# Editing a nanobody against a DUF4829 domain-containing protein

The target is a DUF4829 domain-containing protein from Lachnospira eligens.

Target sequence: MEDAVKVIKRKFKHMKGFELHKVYFVDDEFSESTLQAVNAKGKKQGWTEKFTQVVYFQTDFQTPIKESDINNPEWEANTEYIHYGWTLARSDGGKWRIISEGY

Starting nanobody, numbered sequentially rather than by an antibody scheme: QVQLQESGGGLVQAGGSLRLSCAASGRTFNIKAMGWYRQAPGKERELVATISAGGSEDYADSVRGRFTIARDNAKNTVYLQMNSLNPEDTAVYYCNAIQRNLITDELTNYWGQGTQVTVSS

Predicted structure:
């Protein structure tokens, strides 16, 4: 759980000009249907693990002023994104992988 | 579940202004977009304005330049400032929210109960 938040904090640390303002823990859903959907999505992304744990959380973050520093085509420059969602999953004792993000 | 509550409707003379509000409550995470629709008697519901979570706005041609949509993400509230109102704007105005499931990408629409706006000449 804390390790999952560190994955997002590390991601923002490496993005030039971005500011991470707030992190909200939302839920750690384990329903069988949720796990099936997460594993299907992870397989499409090339992950080989069988995911057994899922966590949802949100962030508030500011994008950089320079459009050339934007590293996601869905993001606008100089914009604050509030309650932006993140879905992470892992296998037993494994690393947390970002499976989905956005609104 | 997301619940939407509109307020701010009423009776106004032509040329006047009104400000509609819509507060979202419940499980309000992953709200992709919010907006306003309206329905006049005998007509189908039509889009008035939308605003995405990132702040991108879109307006029906009939209201462009007169209406402004805005949001307050901290309050999960969207507003519609309606200026230079004319009798053709008379309708029930409905708040809409679109929630996306981040895993399946399925969209769910939520609607408010509507608030009456009446513009007299």
């Amino acid at each position: 759980m804390e390790d999952a938040v560190k994955v997002i904090k590390r991601k923002f640390k490496h993005m030039k000009g971005f500011e991470l303002h707030k992190v909200y823990f939302v839920d750690d859903e384990f329903s069988e249907s949720t796990l099936q959907a997460v594993n299907a999505k992870g397989k499409k992304q090339g992950w080989t693990e069988k995911f057994t744990q899922v966590v949802y959380f949100q962030t508030d973050f500011q994008t950089p002023i320079k459009e050339s520093d934007i590293n996601n085509p869905e993001w606008e420059a100089n914009t604050e994104y509030i309650h932006y969602g993140w879905t992470l999953a892992r296998s037993d004792g494994g690393k947390w992988r970002i499976i989905s993000e956005g609104y | 579940q997301v619940q939407l509550q509109e307020s701010g409707g009423g009776l106004v003379q032509a040329g006047g202004s009104l400000r509609l509000s819509c507060a979202a409550s419940g499980r309000t995470f992953n709200i992709k977009a919010m907006g306003w629709y309206r329905q006049a008697p005998g007509k189908e519901r039509e889009l008035v304005a939308t605003i995405s979570a990132g702040g991108s706005e879109d307006y029906a041609d009939s209201v462009r330049g007169r209406f402004t949509i805005a949001r307050d993400n901290a309050k999960n509230t969207v507003y519609l400032q309606m200026n230079s109102l004319n009798p053709e704007d008379t309708a029930v105005y409905y708040c809409n929210a679109i929630q996306r499931n981040l895993i399946t990408d399925e969209l769910t629409n939520y609607w408010g109960q509507g608030t009456q706006v009446t513009v007299s000449s």

All structures and outcomes here come from computed predictions of the interface, not from measurements of affinity.

## N30K

Q: The model cannot place the starting binder reliably, so N30 in CDR1 has no known partners. What does lysine do there?

A: Predicted binding stays about the same. The placement remains uncertain, and the starting design is kept.

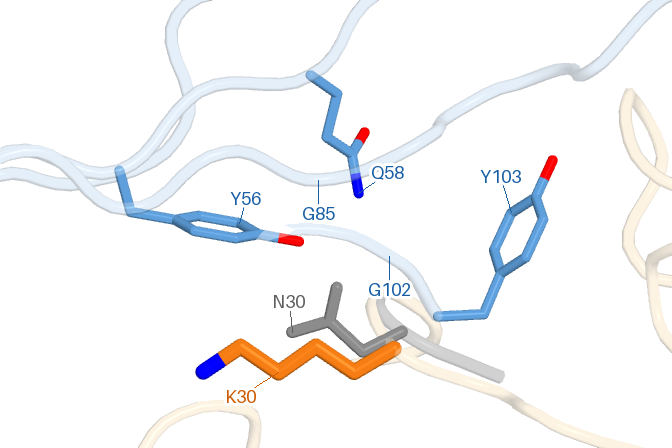
N30K near target Y56, Q58, G85, G102 and Y103, with the old side chain gray, the new one orange and target residues blue. Here and below, any dashes link polar atoms that lie close in one sampled model; some don't hold up in repeat predictions, and the text doesn't count them.

## F29Q/K32E/L102R

Q: Binder F29 and K32 in CDR1 and L102 in CDR3 also lack dependable contacts. How does F29Q/K32E/L102R fare?

A: It underperforms in silico. With neither design reliably docked, contacts cannot explain why.

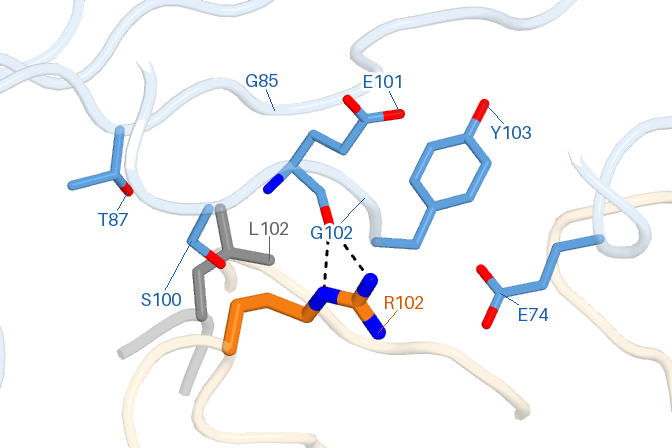
L102R with target E74, G85, T87 and S100 to Y103.

## G54L

Q: Binder G54, in CDR2, has no side chain and no established partner. What happens with leucine?

A: The edit is predicted to strengthen binding, and this mutant becomes the best design so far. A credible pose appears, with L54 against target E76, Y81 and Y103. Leucine probably anchors the loop by offering the tyrosine rings a nonpolar surface that glycine lacks.

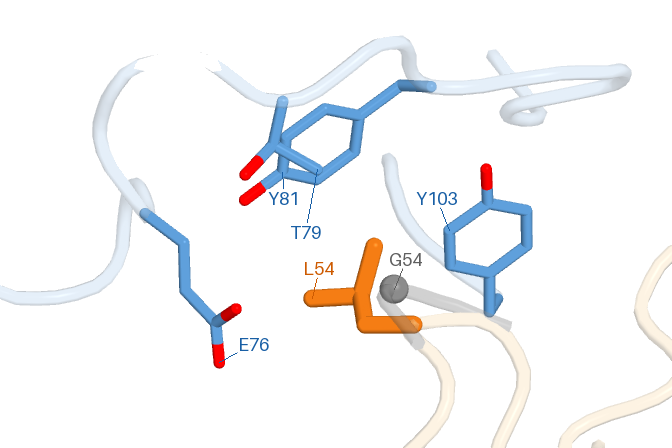
G54L with target E76, T79, Y81 and Y103.

## F29D

Q: In the G54L design, binder F29 rests on V26 in a target strand. What follows from F29D?

A: This mutant is less likely to bind, by the model. D29 touches target Y56 instead, while binder L102 gains contact with Y56 and a backbone hydrogen bond to target S100. Those gains may not repay the cost of putting a negative charge on a largely nonpolar patch.

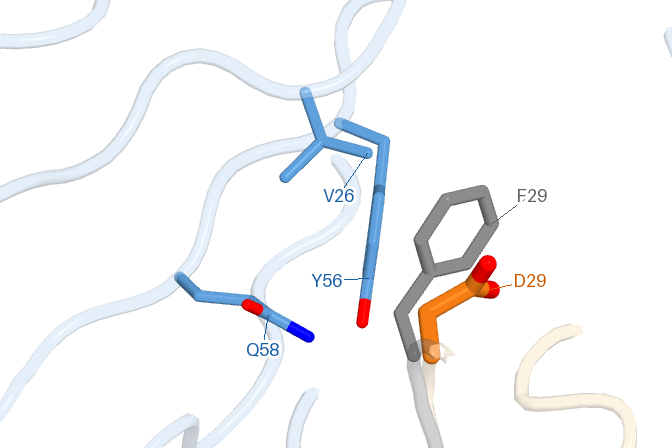
F29D with target V26, Y56 and Q58.

## L102P

Q: Binder L102 lies against target G85, E101 and G102, and its backbone hydrogen-bonds to target K41. How does proline compare?

A: L102P outperforms in silico and joins G54L in the best design so far. P102 meets target Y56 and makes a backbone hydrogen bond to S100. Binder N30 now touches target Y103 and bonds to the G102 backbone, while binder I103 trades target T87 for K41. Proline may favor a CDR3 shape that lets CDR1 settle in too.

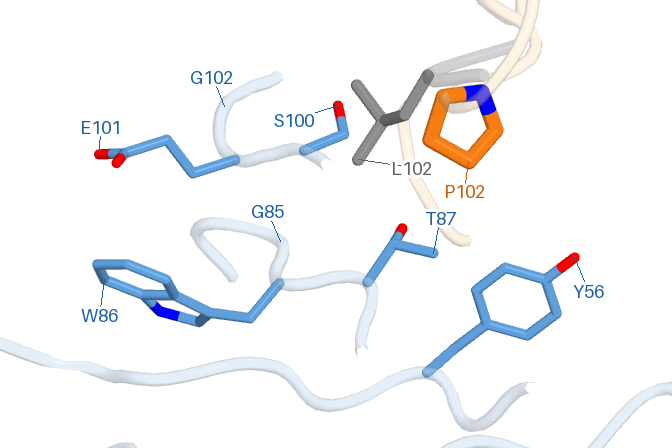
L102P with target Y56, G85 to T87 and S100 to G102.

## A53D

Q: Binder A53, in CDR2, sits against Y103, the last residue of the target sequence. What does aspartate do here?

A: It is predicted to weaken binding sharply, and the model loses its reliable pose. A larger, charged group probably fits poorly so close to the tyrosine.

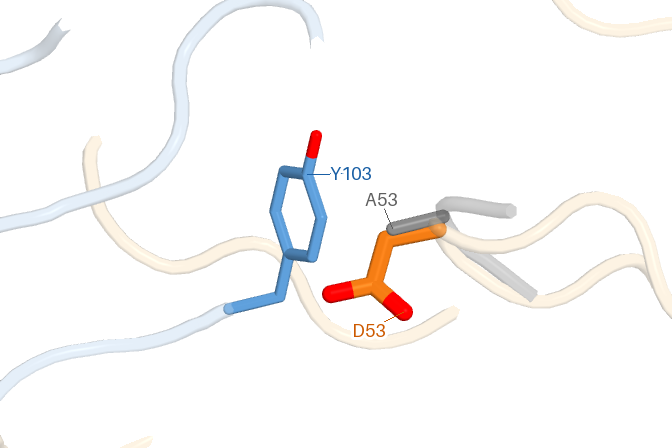
A53D, overlaid on the earlier design's pose, with target Y103.

## R100M

Q: Binder R100, in CDR3, hydrogen-bonds to the backbone of target Y103. How does methionine perform?

A: R100M underperforms in silico. M100 only grazes that tyrosine, and binder I103 loses target K41, although binder K32 picks up a bond to the Y103 backbone. Methionine's side chain cannot donate a hydrogen bond, which may account for the decline.

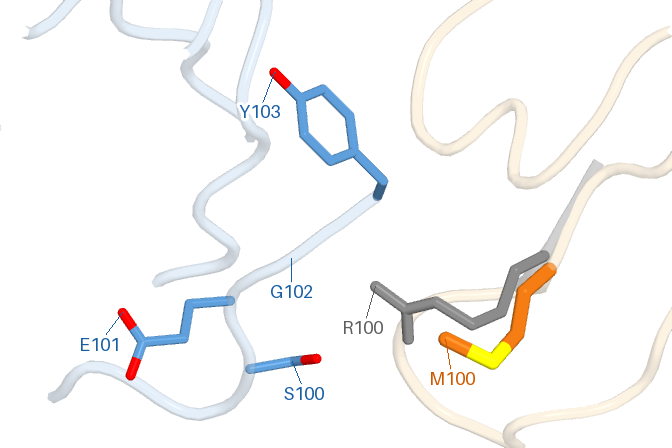
R100M with target S100, E101, G102 and Y103.

## N30D

Q: Binder N30 touches target Y103 and hydrogen-bonds to the backbone of target G102. What comes of the similarly shaped aspartate?

A: The mutant is far less likely to bind, by the model, and no dependable pose remains. Asparagine can donate a hydrogen bond to a backbone carbonyl, whereas aspartate would face it with a negative charge. That mismatch is a likely cause.

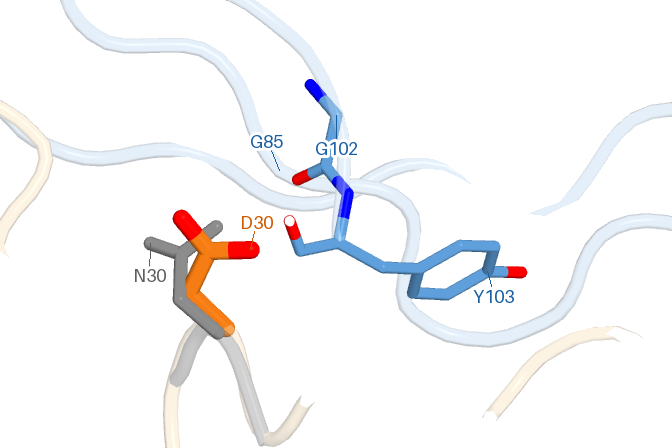
N30D, overlaid on the earlier design's pose, with target G85, G102 and Y103.

## R27Y/L54D/I103L

Q: Binder R27, in CDR1, forms salt bridges with target D27 and E29. Binder L54 touches target Y81 and Y103, and binder I103 meets the target helix at A37, V38 and K41. What does R27Y/L54D/I103L do?

A: Predicted binding weakens greatly, and the placement becomes uncertain. Removing the positive charge at 27 or putting an acid beside the tyrosines could each hurt, but the three edits cannot be separated.

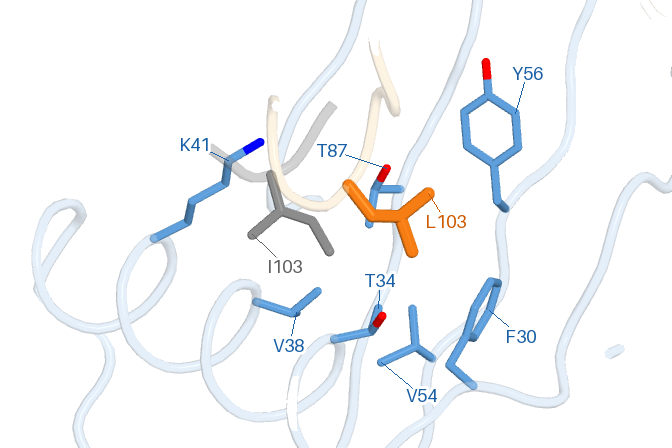
I103L with target F30, T34, V38, K41, V54, Y56 and T87.

## P102Y

Q: Binder P102 contacts target Y56, with a backbone hydrogen bond to target S100. What does tyrosine bring?

A: P102Y is predicted to weaken binding. Y102 touches target D28, Y56 and T87, hydrogen-bonding to D28 and, through its backbone, to T87. Binder R27 switches from target D27 and E29 to D28, and framework N73 of the binder loses its backbone bond to target H83. The ring seems to gain its contacts by disturbing others.

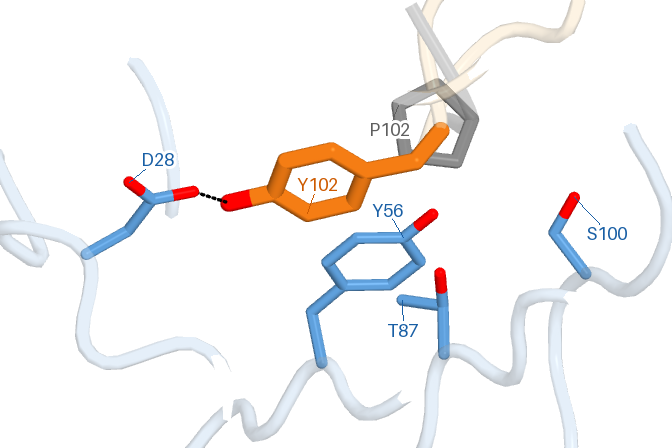
P102Y with target D28, Y56, T87 and S100.

## F29R/R100N/I103Y

Q: Binder F29 touches target V26, binder R100 bonds to the target Y103 backbone, and binder I103 lies along the helix. How does F29R/R100N/I103Y compare?

A: It performs about the same in silico and is not carried forward. R29 touches target V26 and Q58 and forms a salt bridge with D28, while N100 preserves the bond to the target's backbone. The binder's new Y103 spreads across target T34, V38, V54, Y56 and T87. Binder R27 loses its salt bridges, however, so gains and losses may cancel.

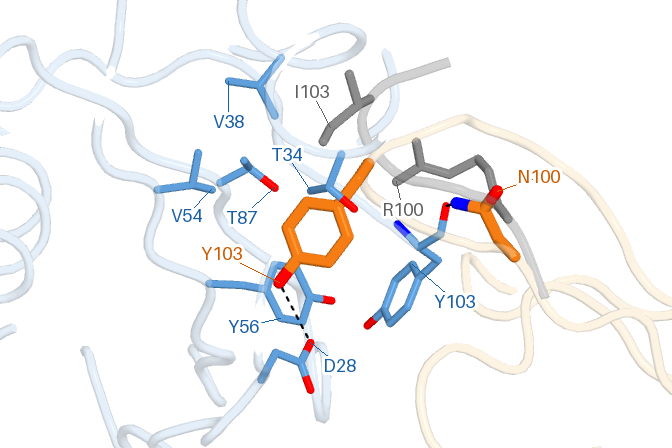
I103Y and R100N with target D28, T34, V38, V54, Y56, T87 and Y103.

## F29V/N30T/P102A

Q: Binder F29 meets target V26, binder N30 meets target G102 and Y103, and binder P102 meets target Y56 and S100. What happens with F29V/N30T/P102A?

A: The model finds binding about as likely, so G54L/L102P remains the best design so far. V29 still touches target V26, T30 still touches Y103, and A102 retains the backbone bond to S100. Binder I103 adds a backbone bond to target K41. These smaller side chains apparently preserve enough of the interface.

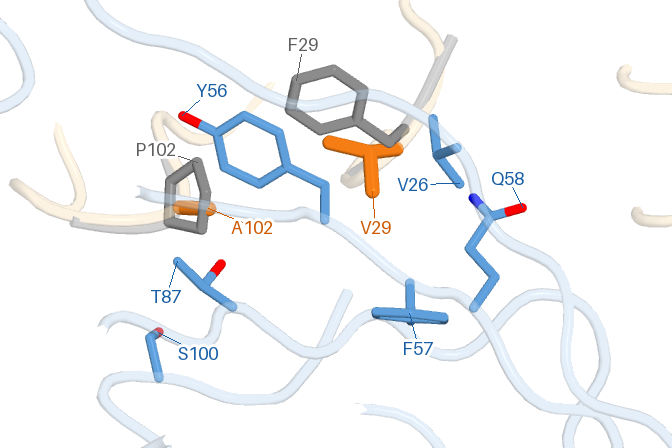
P102A and F29V with target V26, Y56, F57, Q58, T87 and S100.

## N30L/L54W/R100K

Q: Binder N30 and R100 bond to the backbone at the target's end, and binder L54 rests on target Y81 and Y103. What is the effect of N30L/L54W/R100K?

A: This mutant underperforms by a wide margin in silico. L30 touches target Y103, W54 keeps both tyrosines, and K100 hardly reaches Y103. Losing the hydrogen bonds from both 30 and 100 may be responsible, though tryptophan's bulk could also contribute.

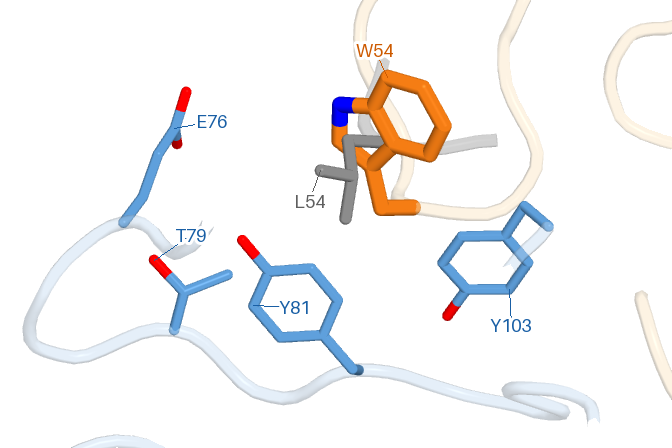
L54W with target E76, T79, Y81 and Y103.

## N30R/A53G/P102A

Q: Binder N30 bonds to the target G102 backbone, binder A53 touches target Y103, and binder P102 touches target Y56. How does N30R/A53G/P102A fare?

A: It is predicted to strengthen binding greatly, and all three edits enter the best design so far. R30 lies along target G85 and E101 to Y103, hydrogen-bonding to T87, S100 and the backbone from S100 to G102. G53 just brushes target Y103, and A102 keeps Y56 while its backbone bonds to T87 and S100. Binder F29 gains target Q58 and G85, and binder L54 gains E74.

Arginine's long reach and hydrogen-bond donors suit this exposed backbone, and the smaller residues may let the loops sit closer. Still, no edit can be credited alone.

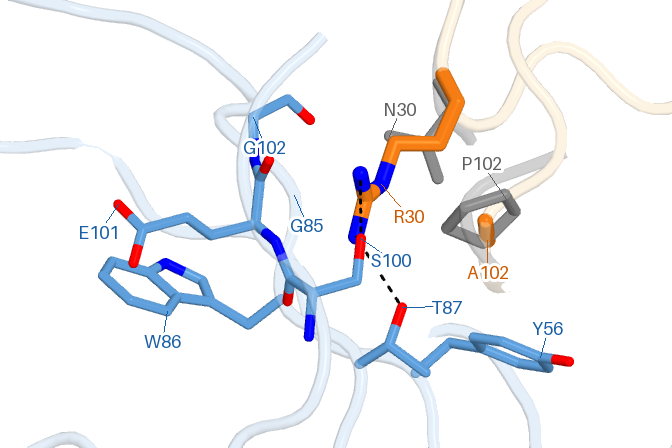
N30R and P102A with target Y56, G85 to T87 and S100 to G102.

## R27L/L54H/R100H

Q: Binder R27 now pairs with target D27, binder L54 touches target E74, Y81 and Y103, and binder R100 bonds to the backbone of target E101 and Y103. What does R27L/L54H/R100H change?

A: Binding becomes less likely, by the model. L27 has no lasting partner, and H100 only skims target Y103. H54 bonds to target E76 and keeps Y81 but leaves Y103. Binder R30 also loses bonds to target T87 and the S100 backbone. The losses probably outweigh the gains, with no single edit clearly responsible.

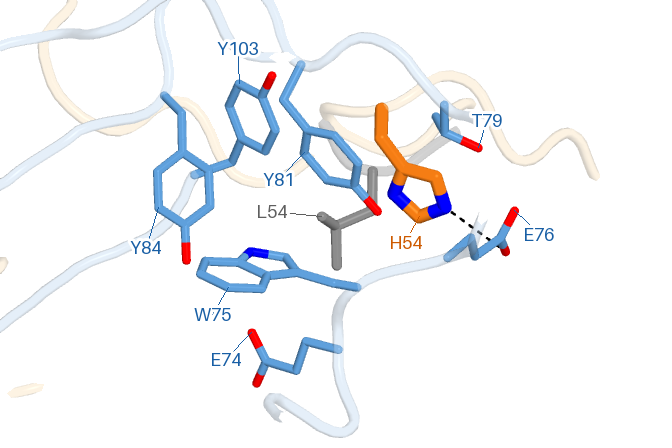
L54H with target E74 to E76, T79, Y81, Y84 and Y103.

## F29H

Q: Binder F29 covers target V26, Y56, Q58 and G85. How does histidine's ring compare?

A: F29H is predicted to weaken binding substantially. H29 keeps only target V26 and Y56, and neighboring binder R30 loses target G85 and its bonds to T87 and the S100 backbone. The smaller, more polar ring probably covers this strand surface less well.

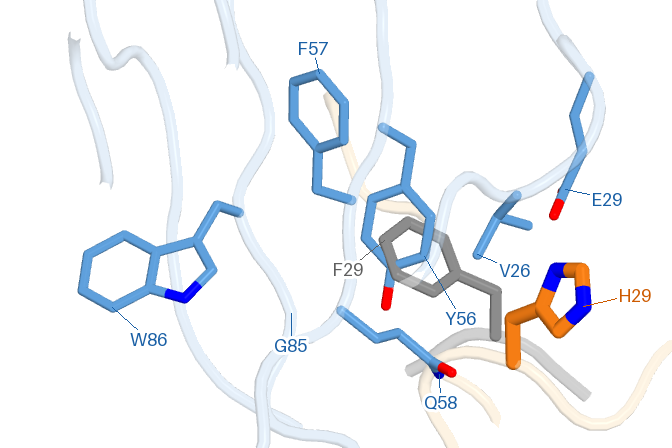
F29H with target V26, E29, Y56 to Q58, G85 and W86.

## G53R

Q: Binder G53 makes only glancing contact with target Y103. What does arginine do in its place?

A: G53R heavily underperforms in silico. R53 presses against the tyrosine, while binder R30 loses target G85 and its bonds to T87 and the S100 backbone. Together with A53D, this suggests little room for a larger side chain of either charge.

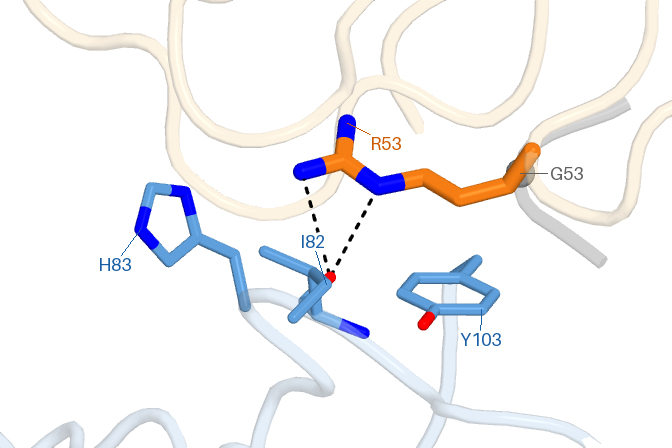
G53R with target I82, H83 and Y103.

## A102R

Q: Binder A102 touches target Y56, and its backbone bonds to target T87 and S100. What is the result of A102R?

A: Predicted binding is essentially unchanged, and alanine stays. R102 retains target Y56 and the T87 bond and adds a salt bridge with D27, while binder D105 pairs with target K41. These gains may offset binder R30's loss of target G85, T87 and the S100 backbone, a loss that need not be decisive by itself.

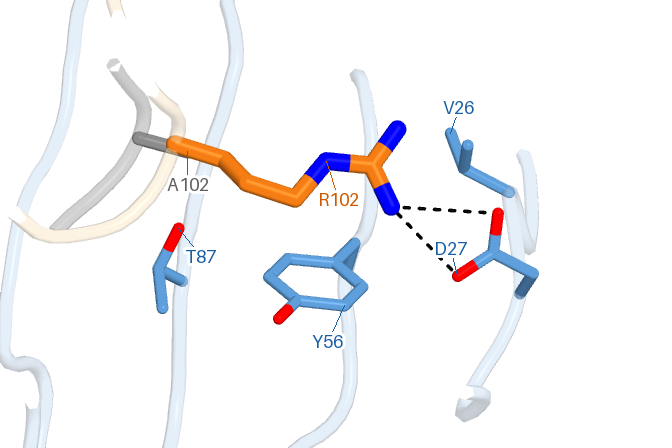
A102R with target V26, D27, Y56 and T87.

## What this target wants from a binder

The best design overall carries N30R/A53G/G54L/L102A. It has a confidently modelled interface and is far more likely to bind than the start, by the model.

Final nanobody: QVQLQESGGGLVQAGGSLRLSCAASGRTFRIKAMGWYRQAPGKERELVATISGLGSEDYADSVRGRFTIARDNAKNTVYLQMNSLNPEDTAVYYCNAIQRNAITDELTNYWGQGTQVTVSS

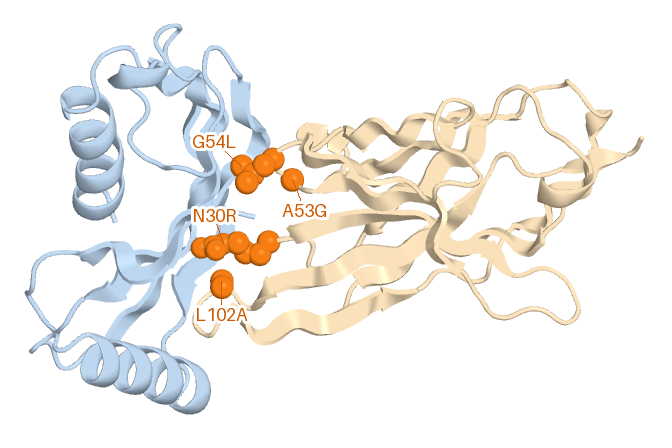
The final complex, with the target pale blue, the binder pale orange and side chains that differ from the start as orange spheres.

The predictions favor hydrogen-bond donors facing the backbone at the target's end, supplied here by binder R30 and R100. Asparagine at 100 is also tolerated in one combination.

They favor nonpolar side chains on either side: binder F29 over target V26, Y56, Q58 and G85, and binder L54 against target Y81 and Y103. Valine and arginine at 29 are tolerated only in combined mutants of an earlier design.

Binder position 53 is best kept tiny. Position 102 is more flexible, accepting proline, alanine or arginine beside target Y56, with its backbone making hydrogen bonds. Binder R27 pairs with target D27, I103 meets the helix, and framework N73 bonds to target I82, H83 and Y103, though none of these three is tested alone.

The predictions disfavor aspartate at binder positions 29, 30 and 53, histidine at 29, arginine at 53, methionine at 100 and tyrosine at 102.